Substitutions in a minibinder against the HMA domain of copper-transporting ATPase 1

The target was a heavy-metal-associated (HMA) domain of rat copper-transporting ATPase 1, a pump that moves copper across membranes. The site comprised two helices and their adjoining loops.

Target sequence: SAITFTIDGMHCKSCVSNIESALSTLQYVSSIVVSLENRSAIVKYNASLVTPEILRKAIEAVSPGQY

Starting binder, 94 residues: SRRRLRRLAREEGMSVREFARLLKSEEKLEEAIRVMTRVIARMAGMSEREVERRLRRYASKGLSPFAIFFTALVNILGARIADEIHDALMEELN

Predicted starting complex, target first:
């Protein structure tokens, strides 16, 4: 499955790197494309093992309250 | 799993709120890893050595303490437990 997240709090390249690292370390994620220009992340994942809600929470966990 | 988190945090001498605040402290990363290791190991039935090795690998990728813990919850304990515990921690931080 694939999903696109809007990440309004993502304003710099270090934000991109932190979000990429967090999502890539989840064992159920196969592909990540983060766009600072679009303030978005396209995530391919195993929908039988994780949900979009878990992926959103992984992004939030990078810096609670910022994203 | 909220009861388990509360019990395990108490065994480490802290409330769930104190644990959540520890996970936000970049300054206390070593203490955070130690407490996280014990909590995860008890929940998963894994050795502390194996858990610590995974947490330190996540730390080496630059993850914040909160992100280290959430990643460990997902990868080791599964999405359902991770979801419930995330919400419990966030409630204490708001």
């Amino acid at each position: 499955s694939a999903i696109t997240f809007t990440i309004d709090g993502m304003h710099c390249k270090s934000c991109v790197s932190n979000i990429e690292s967090a999502l890539s370390t989840l064992q159920y994620v196969s592909s990540i494309v983060v766009s600072l220009e679009n303030r978005s992340a396209i995530v391919k994942y195993n929908a039988s093992l994780v949900t979009p809600e878990i992926l959103r929470k992984a992004i939030e966990a990078v810096s609670p309250g910022q994203y | 799993s909220r009861r388990r988190l509360r019990r395990l945090a108490r065994e480490e001498g802290m409330s769930v709120r104190e644990f959540a605040r520890l996970l936000k402290s970049e300054e206390k990363l070593e203490e955070a890893i130690r407490v996280m290791t014990r909590v995860i190991a008890r929940m998963a039935g894994m050795s502390e050595r194996e858990v610590e090795r995974r947490l330190r690998r996540y730390a080496s990728k630059g993850l914040s303490p909160f992100a280290i813990f959430f990643t460990a919850l997902v990868n080791i304990l599964g999405a359902r437990i991770a979801d419930e515990i995330h919400d419990a921690l966030m409630e204490e931080l708001n």

The binder's helix 5 lay across target T25, L26, I54 and A61, flanked by helix 4 at target T25 and helix 6 at target K57. All structures and effects on binding were computed, and none was measured. Each mutant was built on the running best and compared with it.

A67D was predicted to be strongly deleterious. Binder A67, in helix 5, had rested against target A61, and the mutant could not be docked reliably. This close approach probably left no room for a larger, charged side chain.

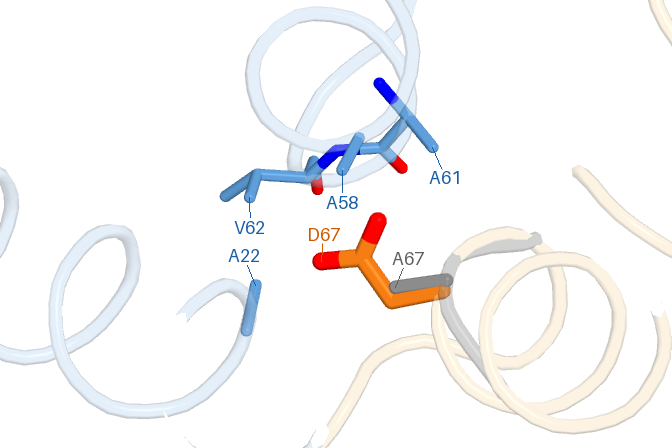
A67D overlaid on the earlier pose near target A22, A58, A61 and V62, with the old side chain gray, the new one orange and target residues blue. Only one of the repeated predictions is pictured each time, with dashes for its possible hydrogen bonds; the text goes by what most predictions agree on, which may be fewer bonds.

Y58E ranked lower. In helix 4, glutamate kept the tyrosine's contact with target T25 and added a hydrogen bond to it, but binder L63 lost its contact with that threonine. The polar bond apparently did not repay the lost nonpolar packing.

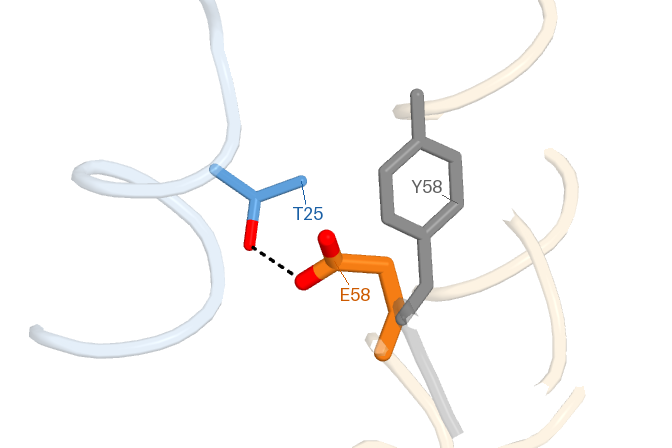
Y58E beside target T25.

A67R/F70L/A79R was predicted to weaken binding greatly, and its placement was uncertain. Binder F70 had spanned target I54, K57, A58 and A61, with A67 on target A61 and A79 on target I54. Shrinking the central ring or adding long cations beside it could each have disrupted this largely nonpolar patch.

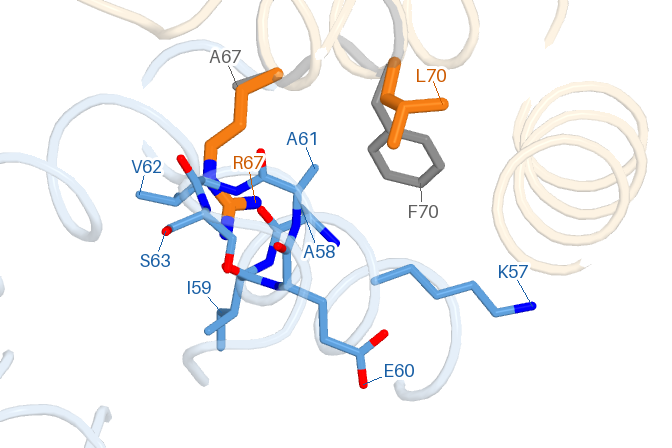
A67R and F70L overlaid on the earlier pose near target K57, A58, A61 and V62.

K24A/F66H/N75Y ranked far lower, with no dependable model of the complex. Binder K24, in helix 2, had only grazed target P64. In helix 5, F66 had covered target A61 and P64, and N75 had hydrogen-bonded to the backbone of target T25 and Q27. These two seemed the likelier sources of the loss.

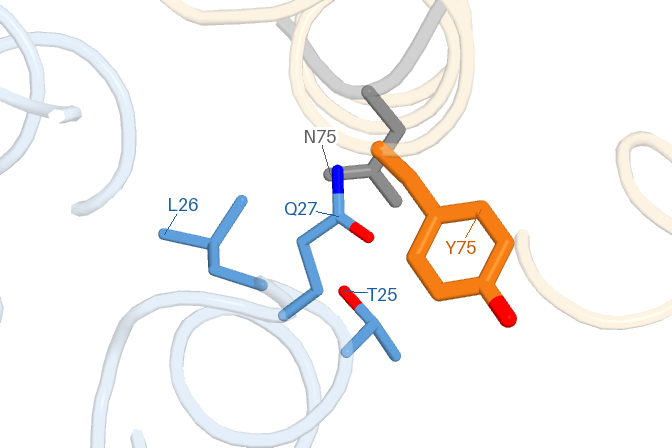
N75Y near target T25, L26 and Q27.

H86F was predicted to strengthen binding. The helix 6 histidine had touched only target K57, whereas phenylalanine also reached target E60 and A61. A nonpolar ring probably suited the methyl group of alanine and the aliphatic stems of the charged residues. This mutant became the running best.

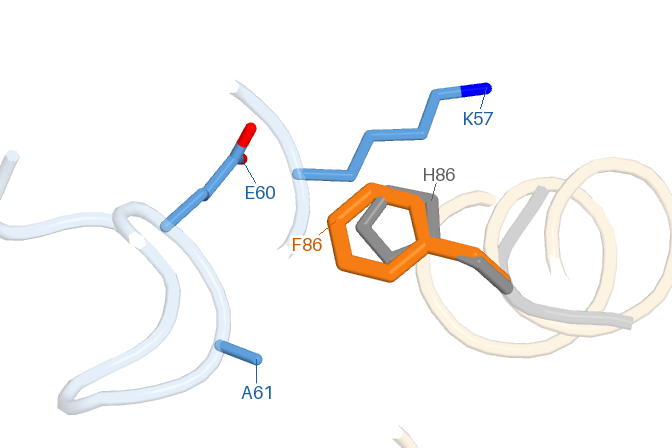
H86F with target K57, E60 and A61.

D83S was predicted to be neutral and was not retained. In helix 6, aspartate had formed a salt bridge with target K57 and touched I54, but lay near the like charge of target E53. Serine hydrogen-bonded to both E53 and K57, so relief of repulsion may have offset the lost bridge.

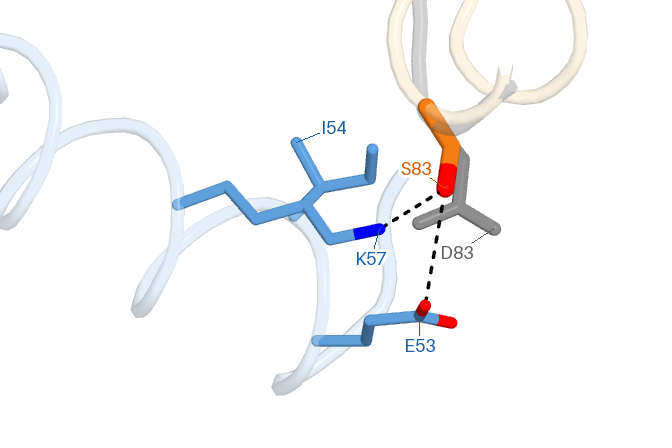
D83S with target E53, I54 and K57.

K61W was predicted to destabilize the complex severely. The helix 4 lysine had lain against target T25, and the mutant adopted no well-defined binding mode. A rigid indole may have fitted poorly where a flexible chain could bend aside.

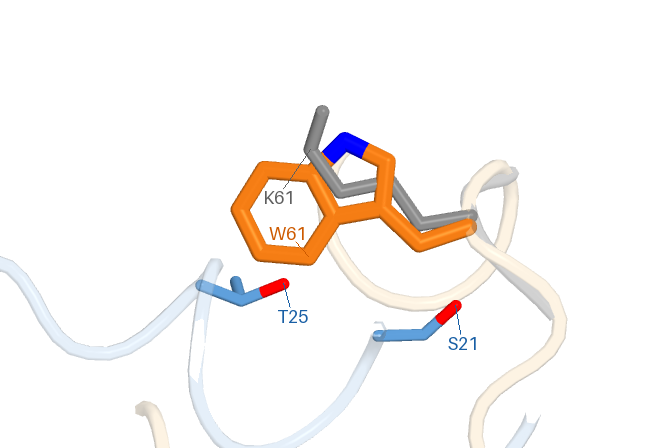
K61W overlaid on the earlier pose near target S21 and T25.

Y58R/F66W/F86Y ranked much lower. Binder R58 still touched target T25, and W66 still covered target A61 and P64. Binder Y86 hydrogen-bonded to target E60, but it and F70 lost target A61, while M90 lost target P64. The packing appeared to have loosened, although no single substitution could be blamed.

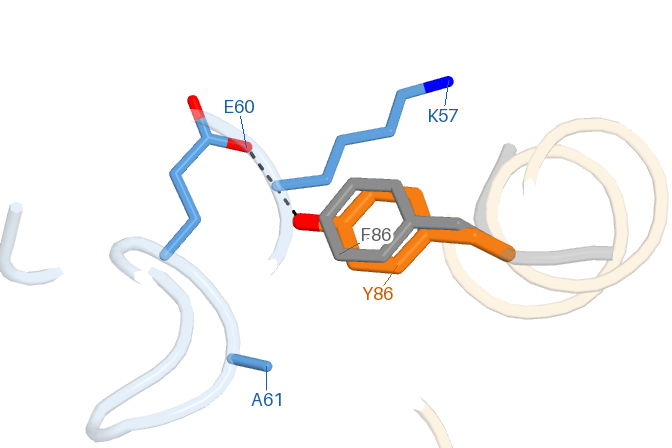
F86Y with target K57, E60 and A61.

M90Q was predicted to be deleterious. The helix 6 methionine had packed against target P64, which glutamine scarcely reached, and binder F86 lost target E60 and A61. The proline ring evidently favored a nonpolar neighbor over an amide.

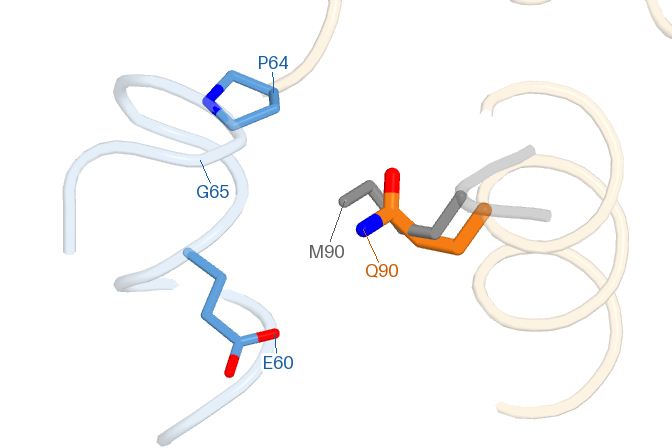
M90Q near target E60, P64 and G65.

For F86D, weaker binding was predicted. Aspartate formed a salt bridge with target K57 but gave up the ring's contacts with target E60 and A61. As with H86F, nonpolar coverage seemed to matter more here than polar chemistry.

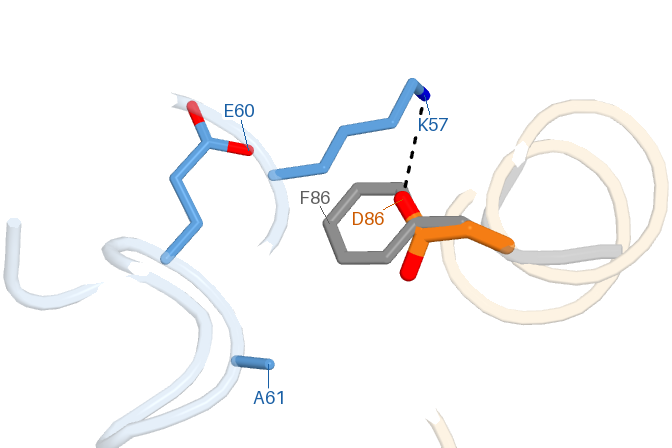
F86D with target K57, E60 and A61.

D87F also ranked lower. The helix 6 aspartate had paired with target K57, whereas phenylalanine found no lasting partner, and binder D83 lost its contact with target I54. A salt bridge had thus been removed with no packing in return.

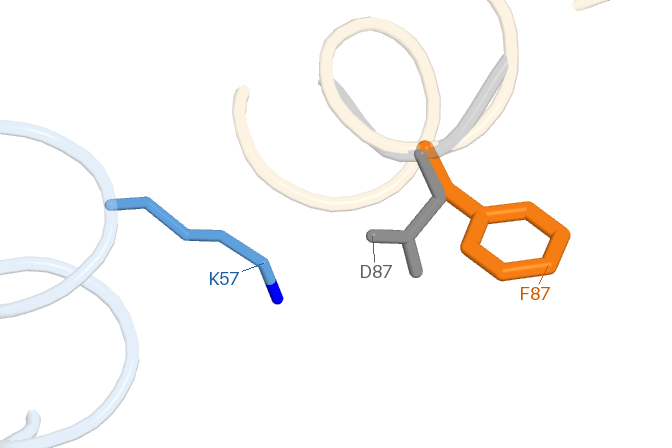
D87F near target K57.

T71I/D83S/L89V was predicted to stabilize the complex. In helix 5, isoleucine kept the threonine's contacts with target T25 and L26 and extended to A22. Binder S83 again bonded to target E53 and K57, residue 89 had no steady target contact before or after, and binder L93 gained target P64. Because D83S alone had been neutral, fuller nonpolar packing by I71 was a plausible cause, though it was not tested separately. All three substitutions joined H86F in the running best.

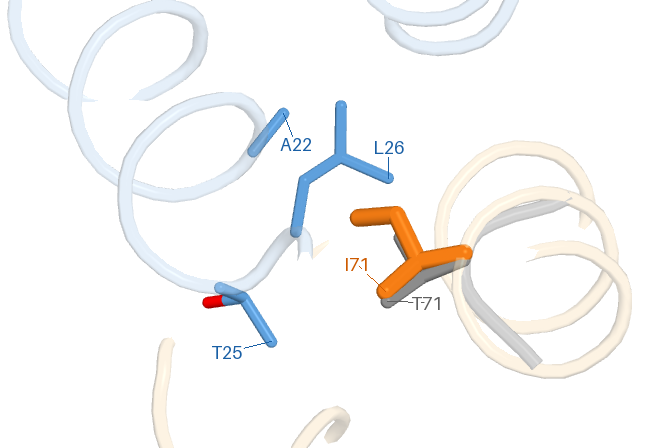
T71I with target A22, T25 and L26.

A67L/I71M/F86R was predicted to be highly damaging and could not be positioned with confidence. It altered binder residues that had packed on target A61 (A67), A22, T25 and L26 (I71), and K57 and E60 (F86). Every mutant with a larger residue 67 had behaved this way, suggesting crowding, although the other substitutions may have contributed.

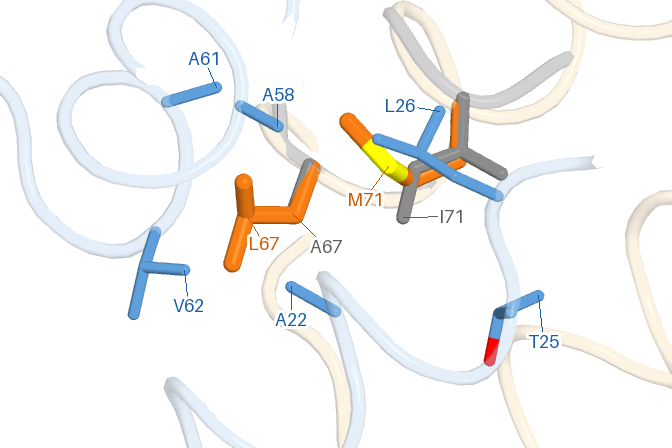
I71M and A67L overlaid on the earlier pose near target A22, T25, L26 and A61.

A79L was predicted to be tolerated, without a gain, and was not carried forward. Leucine in helix 6 kept the alanine's contact with target I54 and added V50. There appeared to be spare room here, but the contacts did not explain why filling it brought no benefit.

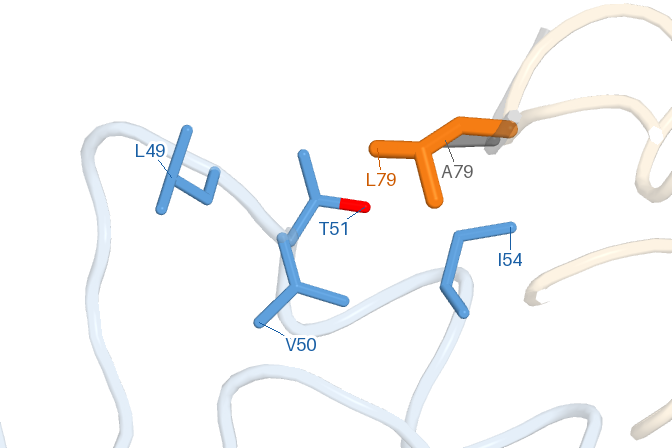
A79L near target L49, V50 and I54.

F66M/F86K/L93P ranked far below the running best. Binder M66 still covered target A61 and P64, but K86 lost target K57 and E60, P93 lost target P64, and S83 lost its hydrogen bonds. Lysine may have been repelled by target K57, and proline may have distorted the end of helix 6.

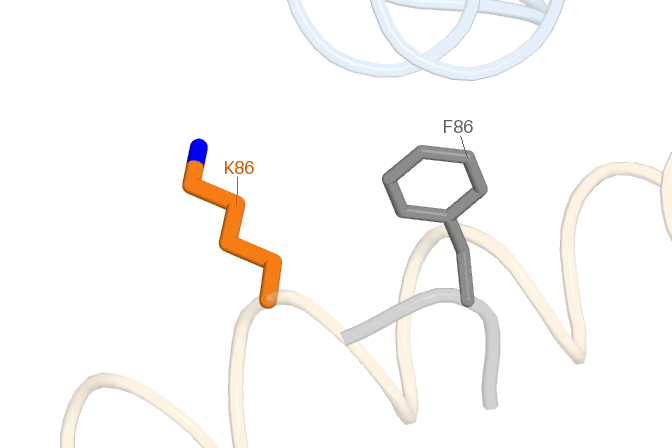
F86K with the old binder overlaid on the new pose and no target residue close enough to be drawn.

A large loss of binding was predicted for N75Y/F86Y/M90K. Binder Y75 reached target Y28 and kept the backbone bond to T25, but lost the one to Q27. Binder Y86 and K90 both made polar contacts with target E60, while residue 90 left target P64 and V74 left target L26 and I54. The new interactions apparently could not replace that packing.

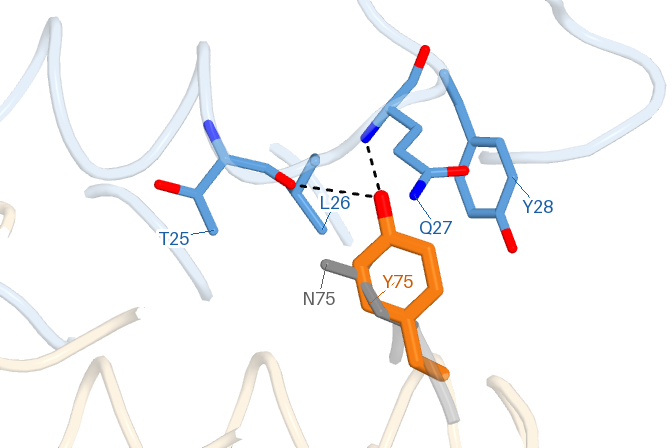
N75Y with target T25, L26, Q27 and Y28.

F66E was predicted to weaken binding sharply. Glutamate retained target A61 but lost P64, and hydrogen bonds from binder S64, A67 and S83 to target V62, A61 and E53, respectively, disappeared. A charge on this nonpolar patch probably disturbed the surrounding interface as well.

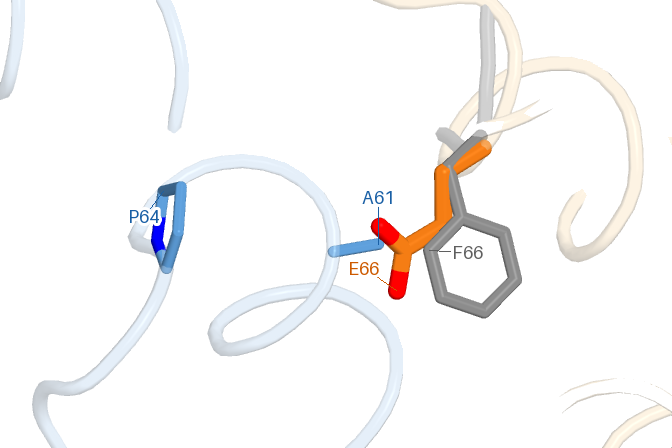
F66E with target A61 and P64.

K61D/F66N/I71A was predicted to be strongly destabilizing. Binder D61 traded packing on target T25 for a backbone hydrogen bond with S21. Binder N66 bonded to the backbone of target A61 but left P64, and A71 kept target T25 while losing A22 and L26. Shorter side chains had uncovered nonpolar surface at both ends of the site, which likely outweighed the new bonds.

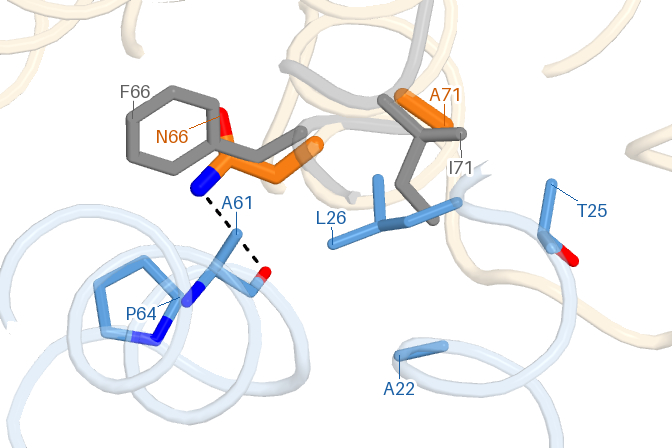
I71A and F66N near target A22, T25, L26, A61 and P64.

F66L/N75L/L93Y ranked lower. Binder L66 kept target A61 and P64, and Y93 kept P64, although M90 lost it. Binder L75 packed on target L26 and Y28, but its side chain could not replace the asparagine's hydrogen bonds to the target backbone. That loss may have contributed, along with the lost bond between binder A67 and target A61.

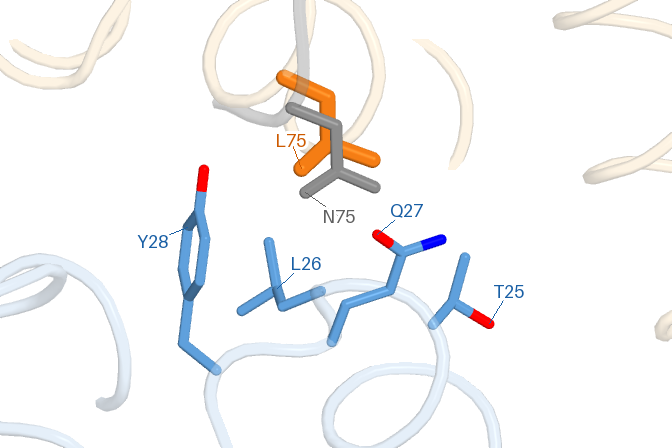
N75L with target T25, L26, Q27 and Y28.

The best design overall carried T71I/D83S/H86F/L89V. It ranked far higher than the starting binder, and its interface was predicted with confidence.

Final binder sequence: SRRRLRRLAREEGMSVREFARLLKSEEKLEEAIRVMTRVIARMAGMSEREVERRLRRYASKGLSPFAIFFIALVNILGARIASEIFDAVMEELN

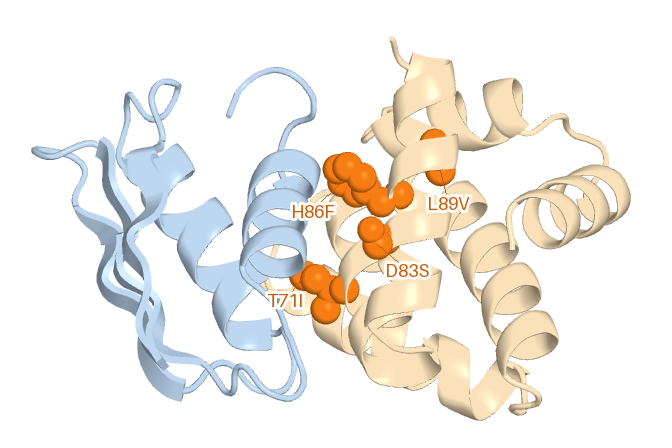
The final complex, with the target pale blue, the binder pale orange and side chains differing from the start shown as orange spheres.

The predictions favored a closely fitted nonpolar face on helix 5: F66 over target A61 and P64, a small A67 against target A61, F70 between target I54 and A61, and I71 with V74 around target L26. On helix 6 they favored F86 along target K57 and E60 and M90 on target P64, and on helix 4, Y58 and K61 against target T25. Support for F70, I71 and V74 came from contacts or combined substitutions only.

The favored polar contacts were D87 with target K57, and S64 and N75 with the target backbone, while binder position 83 accepted serine or aspartate and position 79 alanine or leucine. The predictions argued against enlarging binder residue 67, placing tryptophan at 61, introducing charge at 66 or 86, and trading nonpolar packing for an extra hydrogen bond or salt bridge.